# Mutating an antibody against an HTH dtxR-type domain

The target is an HTH dtxR-type domain-containing protein from unclassified Lachnospiraceae, possibly just one domain of it: MKKKKSVEDYLKTVYILSKNKDVHGADIARAIGVSRPTVCVSLKALEEEGYILMDDAREVHLTEKGLQIAEETYERHNTLC

The starting binder is an antibody Fv with heavy and light chains: VH: DVQLQESGPSLVKPSQTLSLTCSVTGDSFTRESLSWIRKFPGNRLEYMGYVAKEGAPYYNPSLKSRISITRDTSKNQYYLDLNSVTTEDTATYYCANRQFQYWGQGTLVTVSA VL: DIVLTQSPATLSVTPGNSVSLSCRASQSIDNFFHWYQQKSHESPRLLIKAASTLVSGIPSRFSGSGSGTDFTLSINSVETEDFGMYFCQQIDNLPTTFGGGTKLEIK

Computed backbone of the complex, before any changes:
């Protein structure tokens, strides 16, 4: 239930973007190709489940739990080639 | 290639503030979160909290009223302040990255009158 | 907080024999779980991440298994350098917590 494809896509996207910039919902919306309201709902769900934390500036940070999923998803994508 | 090193006083008196610095070297650490962990006599490990690169810190609720974790990105340093210490705060203090792959060597802090 | 209970507290073994160390979580944590080794006067060393993934540079005689609440670290053919403390950690829920440790000592 918790490891839906969309969860993995969001966490991987945050992981990739965070290497080069501070990550906000707009960045995620642009990268995934979905509306900002959709991203907002998804980020709140991810935060409630412990995969991310959002700070006062609305920057998105992976938790240790979120980072484990993001790294596994990223490695799986790169190794299938 | 990432190295972490704790520094600060080894002896602190009760009721004072324990202040430690974690100095970081390595190519990619400027965007990483940093955690503080302590090990008590008797081998009990306690996660103290972390600070994100530019985000609010997370603090273990057991320490929330006493702890502050901050950073100075220009110096690549992270700081731990623990207020109002007692002898029960005697421990070896470690800094570590968020994946817990890189740890400092640890610094023993004794709280004693 | 999620409690991790390690057993046994001390494990005595003759080098060359195999051992297993147990860690049990107070609630299901899927595979959000790590194993560490800590020798005297050293920092913790990450051995196994995600319950079963061997960290790069760790000898293949170490392996991890389990999911949910019951986790096992196995050391096949213990070597003298393996003696020391072993800790488990959960990263499923903040604050992350550690087990009380198992001391692996020479028999």
């Amino acid at each position: 239930m918790k490891k839906k494809k969309s969860v993995e896509d969001y966490l991987k996207t945050v992981y990739i973007l965070s290497k080069n910039k501070d990550v906000h919902g707009a960045d995620i919306a642009r990268a995934i190709g979905v509306s900002r309201p959709t991203v907002c709902v998804s980020l709140k769900a991810l935060e409630e489940e412990g995969y991310i934390l959002m700070d006062d500036a609305r920057e998105v940070h992976l938790t240790e739990k979120g980072l484990q999923i993001a790294e596994e998803t990223y490695e799986r994508h790169n190794t299938l080639c | 290639d990432v190295q972490l090193q704790e520094s600060g006083p080894s002896l602190v008196k009760p009721s004072q503030t324990l202040s430690l610095t974690c100095s970081v070297t390595g190519d990619s650490f400027t965007r990483e979160s940093l955690s503080w962990i302590r090990k008590f006599p008797g081998n009990r490990l306690e996660y103290m909290g972390y600070v994100a690169k530019e985000g609010a810190p997370y603090y273990n609720p057991s320490l929330k009223s006493r702890i502050s974790i901050t950073r100075d990105t220009s110096k690549n340093q992270y700081y731990l302040d623990l207020n109002s210490v007692t002898t029960e705060d005697t421990a070896t203090y470690y800094c570590a990255n968020r994946q817990f792959q890189y740890w400092g060597q640890g610094t023993l802090v004794t709280v004693s009158a | 907080d999620i409690v991790l209970t390690q057993s046994p507290a001390t494990l005595s073994v003759t080098p060359g024999n195999s051992v297993s160390l147990s860690c049990r979580a107070s609630q299901s944590i899927d595979n959000f779980f790590h194993w560490y080794q800590q020798k005297s006067h050293e920092s913790p060393r990450l051995l196994i991440k995600a319950a079963s993934t061997l960290v790069s540079g760790i000898p293949s005689r170490f392996s991890g298994s389990g999911s949910g609440t019951d986790f096992t670290l196995s050391i096949n053919s213990v070597e003298t350098e393996d003696f020391g403390m072993y800790f488990c950690q959960q990263i499923d829920n903040l604050p992350t917590t550690f087990g009380g440790g198992t001391k692996l000592e020479i028999k």

The site centers on a target helix bearing E64, K65, L67, Q68, I69 and E71, which both antibody chains contact. The heavy chain also reaches strand residues L53 and H61 and the stretch from S18 to D22. Numbering is sequential along each chain, not an antibody scheme, and residues labeled neither heavy nor light belong to the target.

All structures and outcomes here come from computation, not experiment. Each candidate is built from and compared with the reference, the best design so far.

## Light F32Y

Light F32, in CDR-L1, packs against K65, Q68 and I69. With tyrosine there, the candidate is predicted to bind worse and is dropped. No reliable complex emerges, so its contacts are unknown. The added hydroxyl may be hard to accommodate in a snug spot.

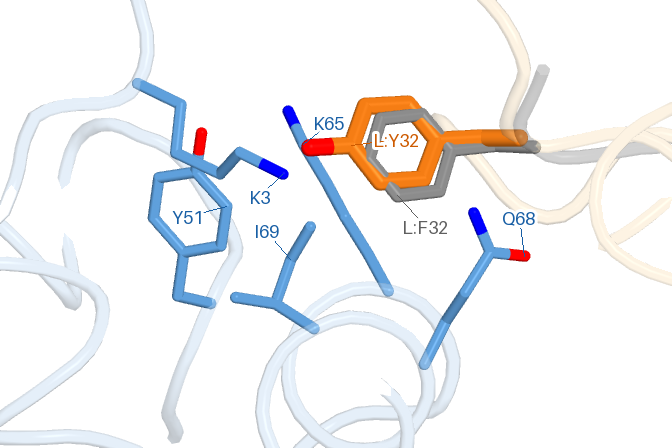
Light F32Y near target K65, Q68 and I69, with the old side chain gray, the new one orange and the target's residues blue. Each close-up shows one of several predicted models, with close polar atoms joined by dashes; only those that persist from model to model count as bonds in the text.

## Light A50G

Light A50, in CDR-L2, rests its methyl group on Q68. Removing the methyl leaves predicted binding about the same, and the reference stays. Glycine only grazes Q68, while heavy E54 gains packing on D22. The methyl contact seems to contribute little.

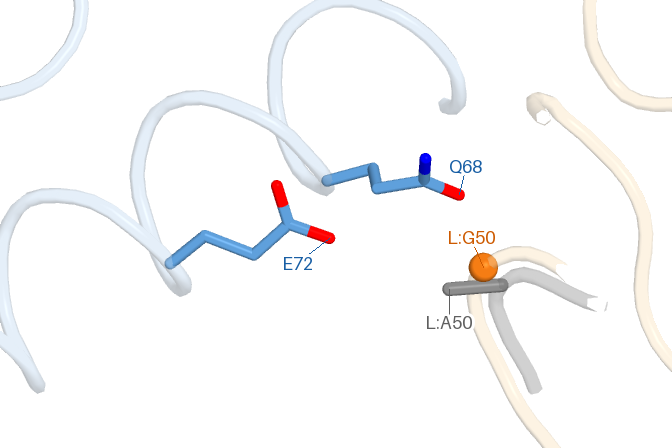
Light A50G with target Q68 and E72.

## Heavy R98S and light N31G

Heavy R98, in CDR-H3, forms a salt bridge with E64, hydrogen-bonds to the L62 backbone and packs on T63 and E64. Light N31, in CDR-L1, hydrogen-bonds to Q68 through both side chain and backbone.

Shortening both is expected to reduce affinity, and neither mutation is kept. The complex cannot be modeled with confidence. Losing polar contacts on both chains is a plausible cause, but the two effects cannot be separated.

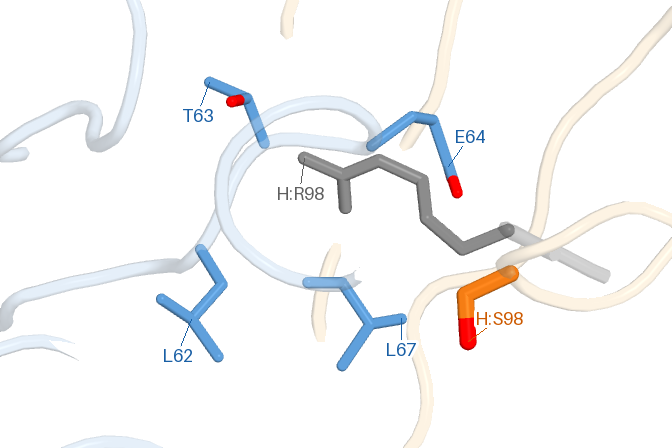
Heavy R98S with target L62, T63, E64 and L67.

## Heavy P57L

Heavy P57, in CDR-H2, has no consistent contact with the target. The predicted effect of leucine is large and positive, making this candidate the reference.

Heavy L57 packs on D55 and H61. Its longer side chain probably covers strand surface that proline could not reach; even polar residues offer carbon atoms to pack against. The gain comes although heavy R98 loses its L62 hydrogen bond and its packing on T63 and E64.

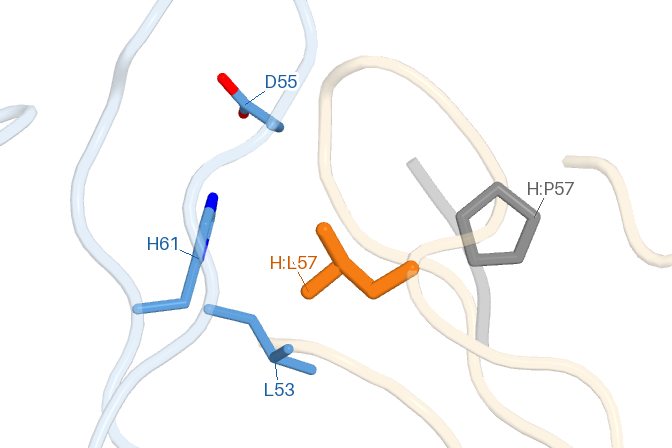
Heavy P57L with target L53, D55 and H61.

## Heavy Q101Y

Heavy Q101, in CDR-H3, makes no lasting target contact. Tyrosine is predicted to be roughly neutral and is not adopted. Heavy R98 regains its bond to the L62 backbone, but the new ring finds no steady partner, which may explain the indifference.

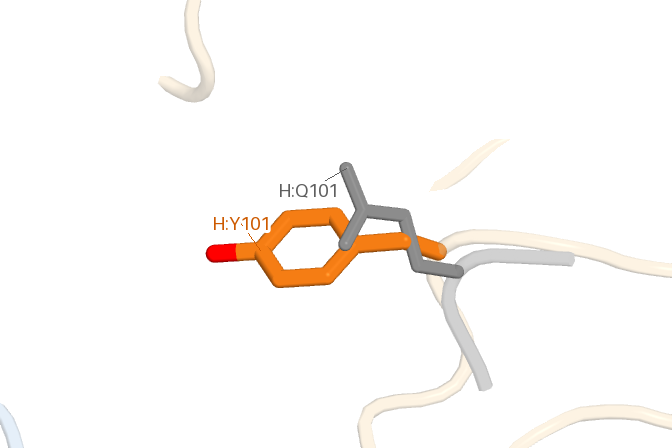
Heavy Q101Y, with no target residue near enough to draw.

## Heavy Q99G and Q101Y

Heavy Q99, in CDR-H3, packs on L67 and hydrogen-bonds to E71, while heavy Q101 has no steady partner. The double mutant is predicted to bind better and becomes the reference.

The heavy G99 backbone hydrogen-bonds to E64, and heavy Y101 now packs on E71 and hydrogen-bonds to it. Heavy R31 gains a bond to the N20 backbone, and light K49 a salt bridge with E75. Since tyrosine alone changed little, glycine probably lets the loop settle against the helix and frees E71 for the ring.

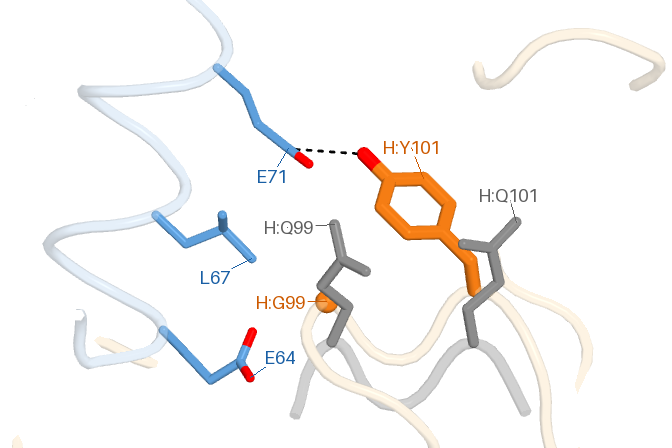
Heavy Q99G and Q101Y with target E64, L67 and E71.

## Heavy A52L

Heavy A52, in CDR-H2, lies against H61. Leucine is expected to reduce affinity, so alanine stays. The larger residue still packs on H61 but adds no partner, and heavy R31 loses its bond to N20. The bulk may nudge neighboring loops out of position.

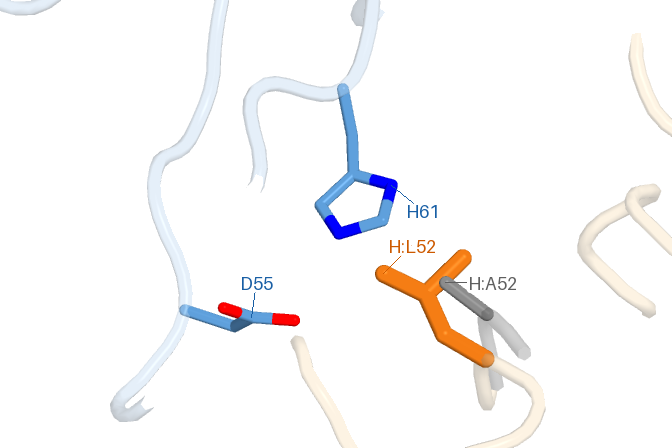
Heavy A52L with target D55 and H61.

## Heavy E54D and light A50G

Heavy E54, in CDR-H2, packs on D55 and sits near the like charges of D22 and E59. Light A50 touches Q68. For this pair the predicted effect is negative, and the reference is unchanged.

Heavy D54 hydrogen-bonds to H61 but lies close to acidic D55 and E59, and heavy K53 loses a salt bridge with D22. Light G50 only brushes Q68 and E72. That glycine was neutral in an earlier background, which casts suspicion on the aspartate's charge placement without proving it responsible.

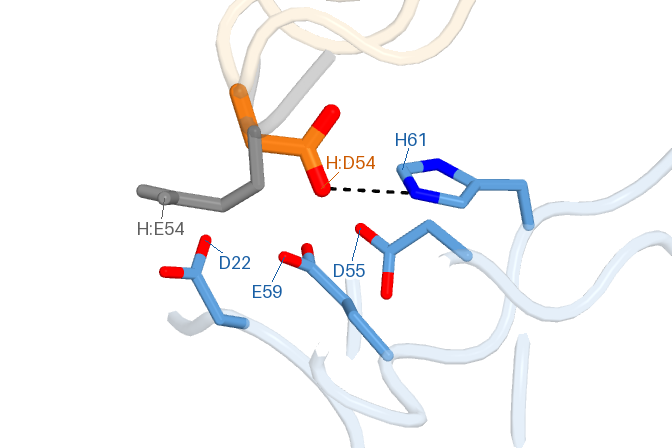
Heavy E54D with target D22, D55, E59 and H61.

## Heavy E54V

Heavy E54, packed on D55 and near D22 and E59, now gives way to uncharged valine. Predicted affinity hardly moves, and glutamate is retained. Valine keeps the D55 packing without the like-charge contacts, so any repulsion felt by the flexible glutamate appears to cost little.

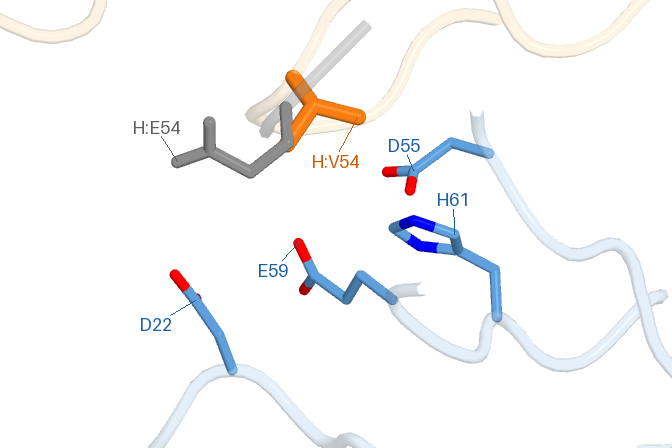
Heavy E54V with target D22, D55, E59 and H61.

## Heavy R98Q and light H34R

In the current reference, heavy R98 only packs on L67, and light H34, in CDR-L1, scarcely reaches Q68. Together the mutations are expected to enhance affinity, and both are carried forward.

Heavy Q98 keeps the L67 packing and hydrogen-bonds to the L62 backbone, while light R34 forms a salt bridge with E64. The positive charge in effect moves between chains, apparently to a better position for pairing with E64. Neither mutation is tested alone, so the credit belongs to the pair.

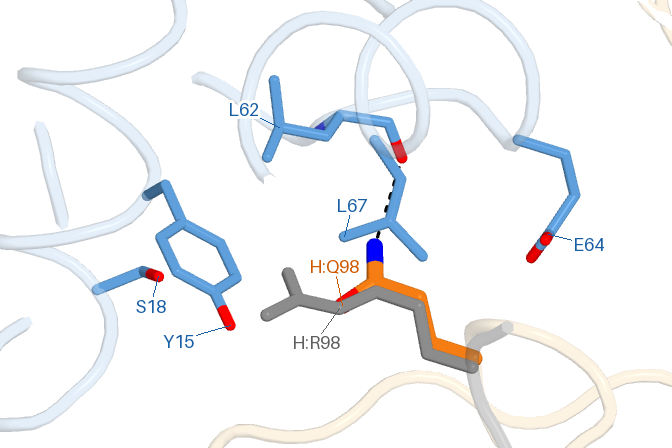
Heavy R98Q with target S18, L62, E64 and L67.

## Heavy L34A and light N93K

Neither heavy L34, in CDR-H1, nor light N93, in CDR-L3, has a stable target contact. The candidate is predicted to bind about as well as the reference and is set aside. Neither replacement engages the target either. An added positive charge presumably needs an acidic partner within reach to help.

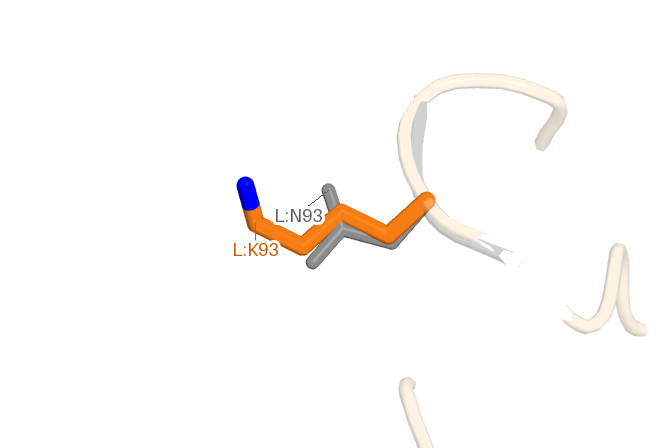
Light N93K, with no target residue close enough to show.

## Heavy G99Q

Heavy G99 hydrogen-bonds to E64 through its backbone. Restoring the starting glutamine gives a candidate predicted to bind worse, so glycine remains.

Glutamine recovers its contacts with L67 and E71, but the backbone bond to E64 disappears. So do heavy Y101's packing on E71, heavy Y50's bond to L62 and heavy A52's packing on H61. Despite new packing by heavy R31 and Q98, a side chain here seems to disturb more than it contributes.

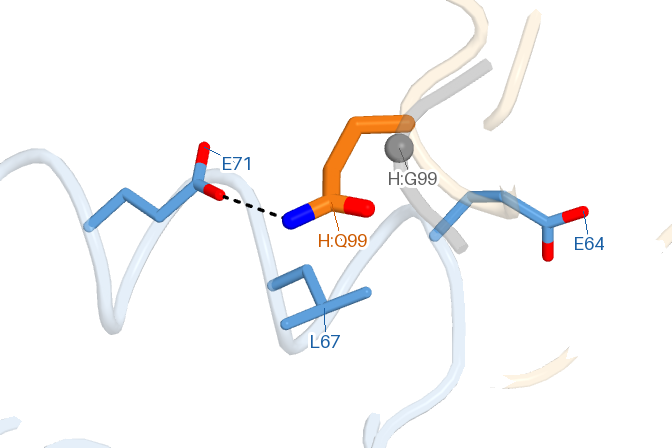
Heavy G99Q with target E64, L67 and E71.

## Light A50D

Light A50 packs on Q68. Aspartate in its place has a strongly negative predicted effect and is rejected. It still touches Q68, but brings a negative charge close to E72, and heavy Y50 loses its bond to L62. Because glycine was tolerated here, repulsion or crowding is a likelier cause than any need for alanine itself.

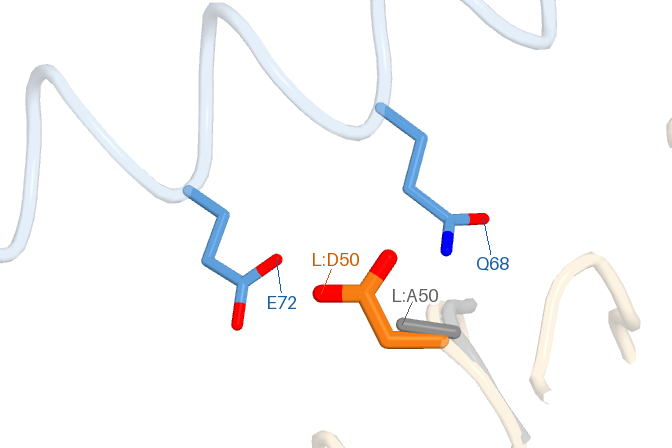
Light A50D with target Q68 and E72.

## Heavy E32R and Y50L

Heavy E32, in CDR-H1, has no steady contact. Heavy Y50, in CDR-H2, packs on L53 and hydrogen-bonds to the L62 backbone. Changing both makes little predicted difference, and the reference holds. Heavy R32 finds no partner, and heavy L50 only skims L53. Either both mutations matter little or their effects cancel.

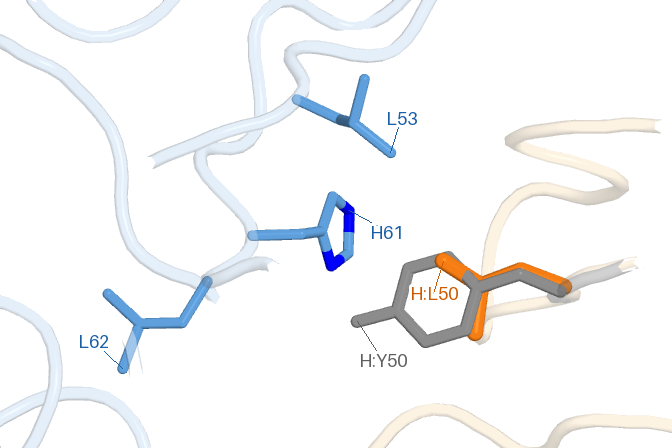
Heavy Y50L, from the double mutant, with target L53, H61 and L62.

## Heavy Y50L

This candidate replaces only heavy Y50, with its contacts to L53 and L62. The predicted effect is again neutral, and tyrosine is kept. Leucine hardly meets L53, the hydrogen bond is gone, and heavy A52 loses its packing on H61. The contacts do not explain why this costs so little, but the result suggests that heavy E32R was also about neutral.

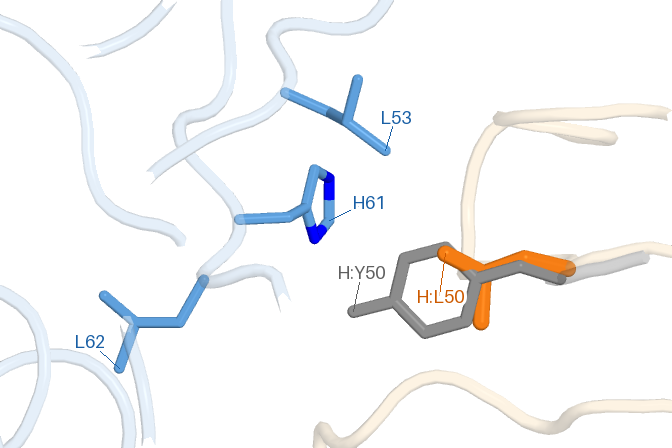
Heavy Y50L alone, with target L53, H61 and L62.

## Heavy R31M and G99A

Heavy R31, in CDR-H1, packs on N20 and K21 and hydrogen-bonds to the N20 backbone. Heavy G99 makes its backbone bond to E64. The pair is expected to reduce affinity sharply and is discarded.

Heavy M31 has no steady contact, and heavy A99 just grazes L67 and lacks the E64 bond. Heavy Y101 lets go of E71, and light R34 loses its salt bridge with E64. Even a methyl group may unsettle CDR-H3, though the lost arginine could account for much of the decline.

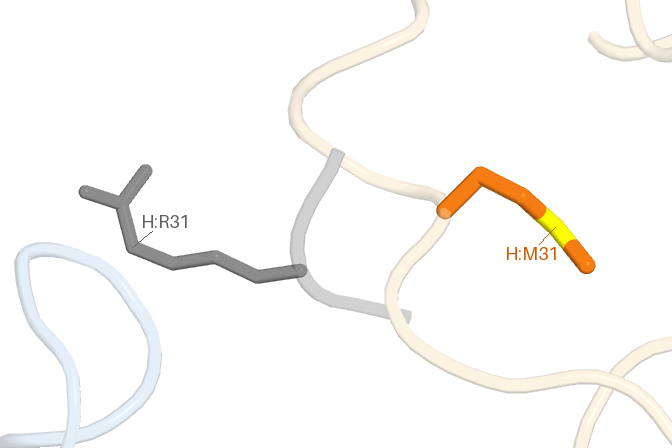
Heavy R31M, with the old binder overlaid on the new pose and no target residue near enough to draw.

## Heavy R31S and G99E

Heavy R31, which contacts N20 and K21, now becomes serine, and heavy G99, bonded to E64, becomes glutamate. This candidate is predicted to bind far worse, leaving the reference in place.

Serine makes no lasting contact. Glutamate packs on L67 but sits near the like charge of E71, and heavy Y101 loses its hydrogen bond to that residue. Heavy Y50 and Q98 also lose contacts, while heavy L57 and light D92 gain some. Repulsion, crowding and the missing arginine may all contribute.

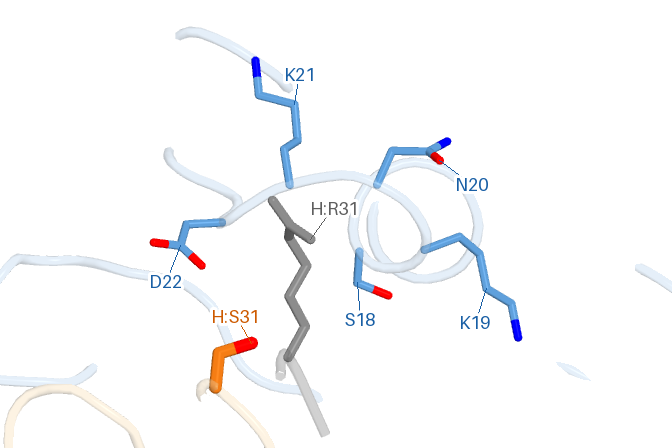
Heavy R31S with target S18, K19, N20, K21 and D22.

## The resulting design and what the target favors

The best design carries heavy P57L, R98Q, Q99G and Q101Y with light H34R: VH: DVQLQESGPSLVKPSQTLSLTCSVTGDSFTRESLSWIRKFPGNRLEYMGYVAKEGALYYNPSLKSRISITRDTSKNQYYLDLNSVTTEDTATYYCANQGFYYWGQGTLVTVSA VL: DIVLTQSPATLSVTPGNSVSLSCRASQSIDNFFRWYQQKSHESPRLLIKAASTLVSGIPSRFSGSGSGTDFTLSINSVETEDFGMYFCQQIDNLPTTFGGGTKLEIK

It is predicted to bind far better than the starting antibody, with a confidently modeled interface.

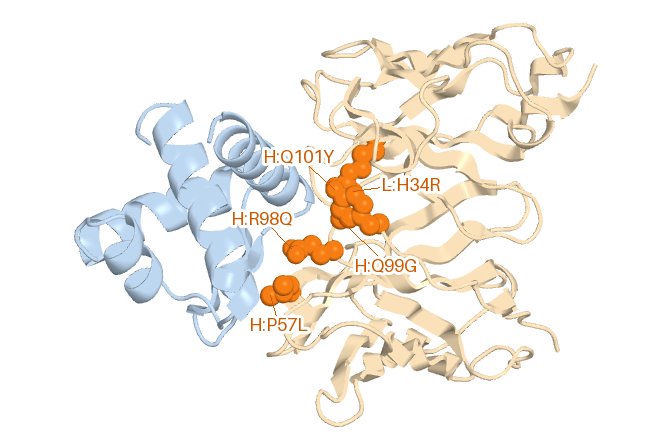
The final complex, with the target pale blue, the binder pale orange and side chains that differ from the start as orange spheres.

Along the helix, the predictions favor glycine at heavy 99, whose backbone meets E64, together with tyrosine at heavy 101 against E71. They also favor neutral, polar heavy Q98 paired with positive light R34, which reach L62 and E64 respectively. Light F32 is preferred to tyrosine against K65, Q68 and I69. Further modeled support comes from light N31 and I91 on Q68, heavy F100 on E64, and salt bridges from light K49 to E71 and E75 and from light D92 to K65, though none is tested individually.

On the strands, the predictions favor hydrophobic leucine at heavy 57 over D55 and H61, with small alanine at heavy 52. Nearby, heavy K53 pairs with D22. Heavy R31 looks worth keeping for N20 and K21, although it is only ever changed alongside heavy 99. Heavy 50 tolerates leucine, and heavy 54 valine.

The predictions argue against a side chain at heavy 99, bulk at heavy 52, and new negative charge facing the acidic helix, most clearly at light 50. Changes that never reach the target bring no predicted gain.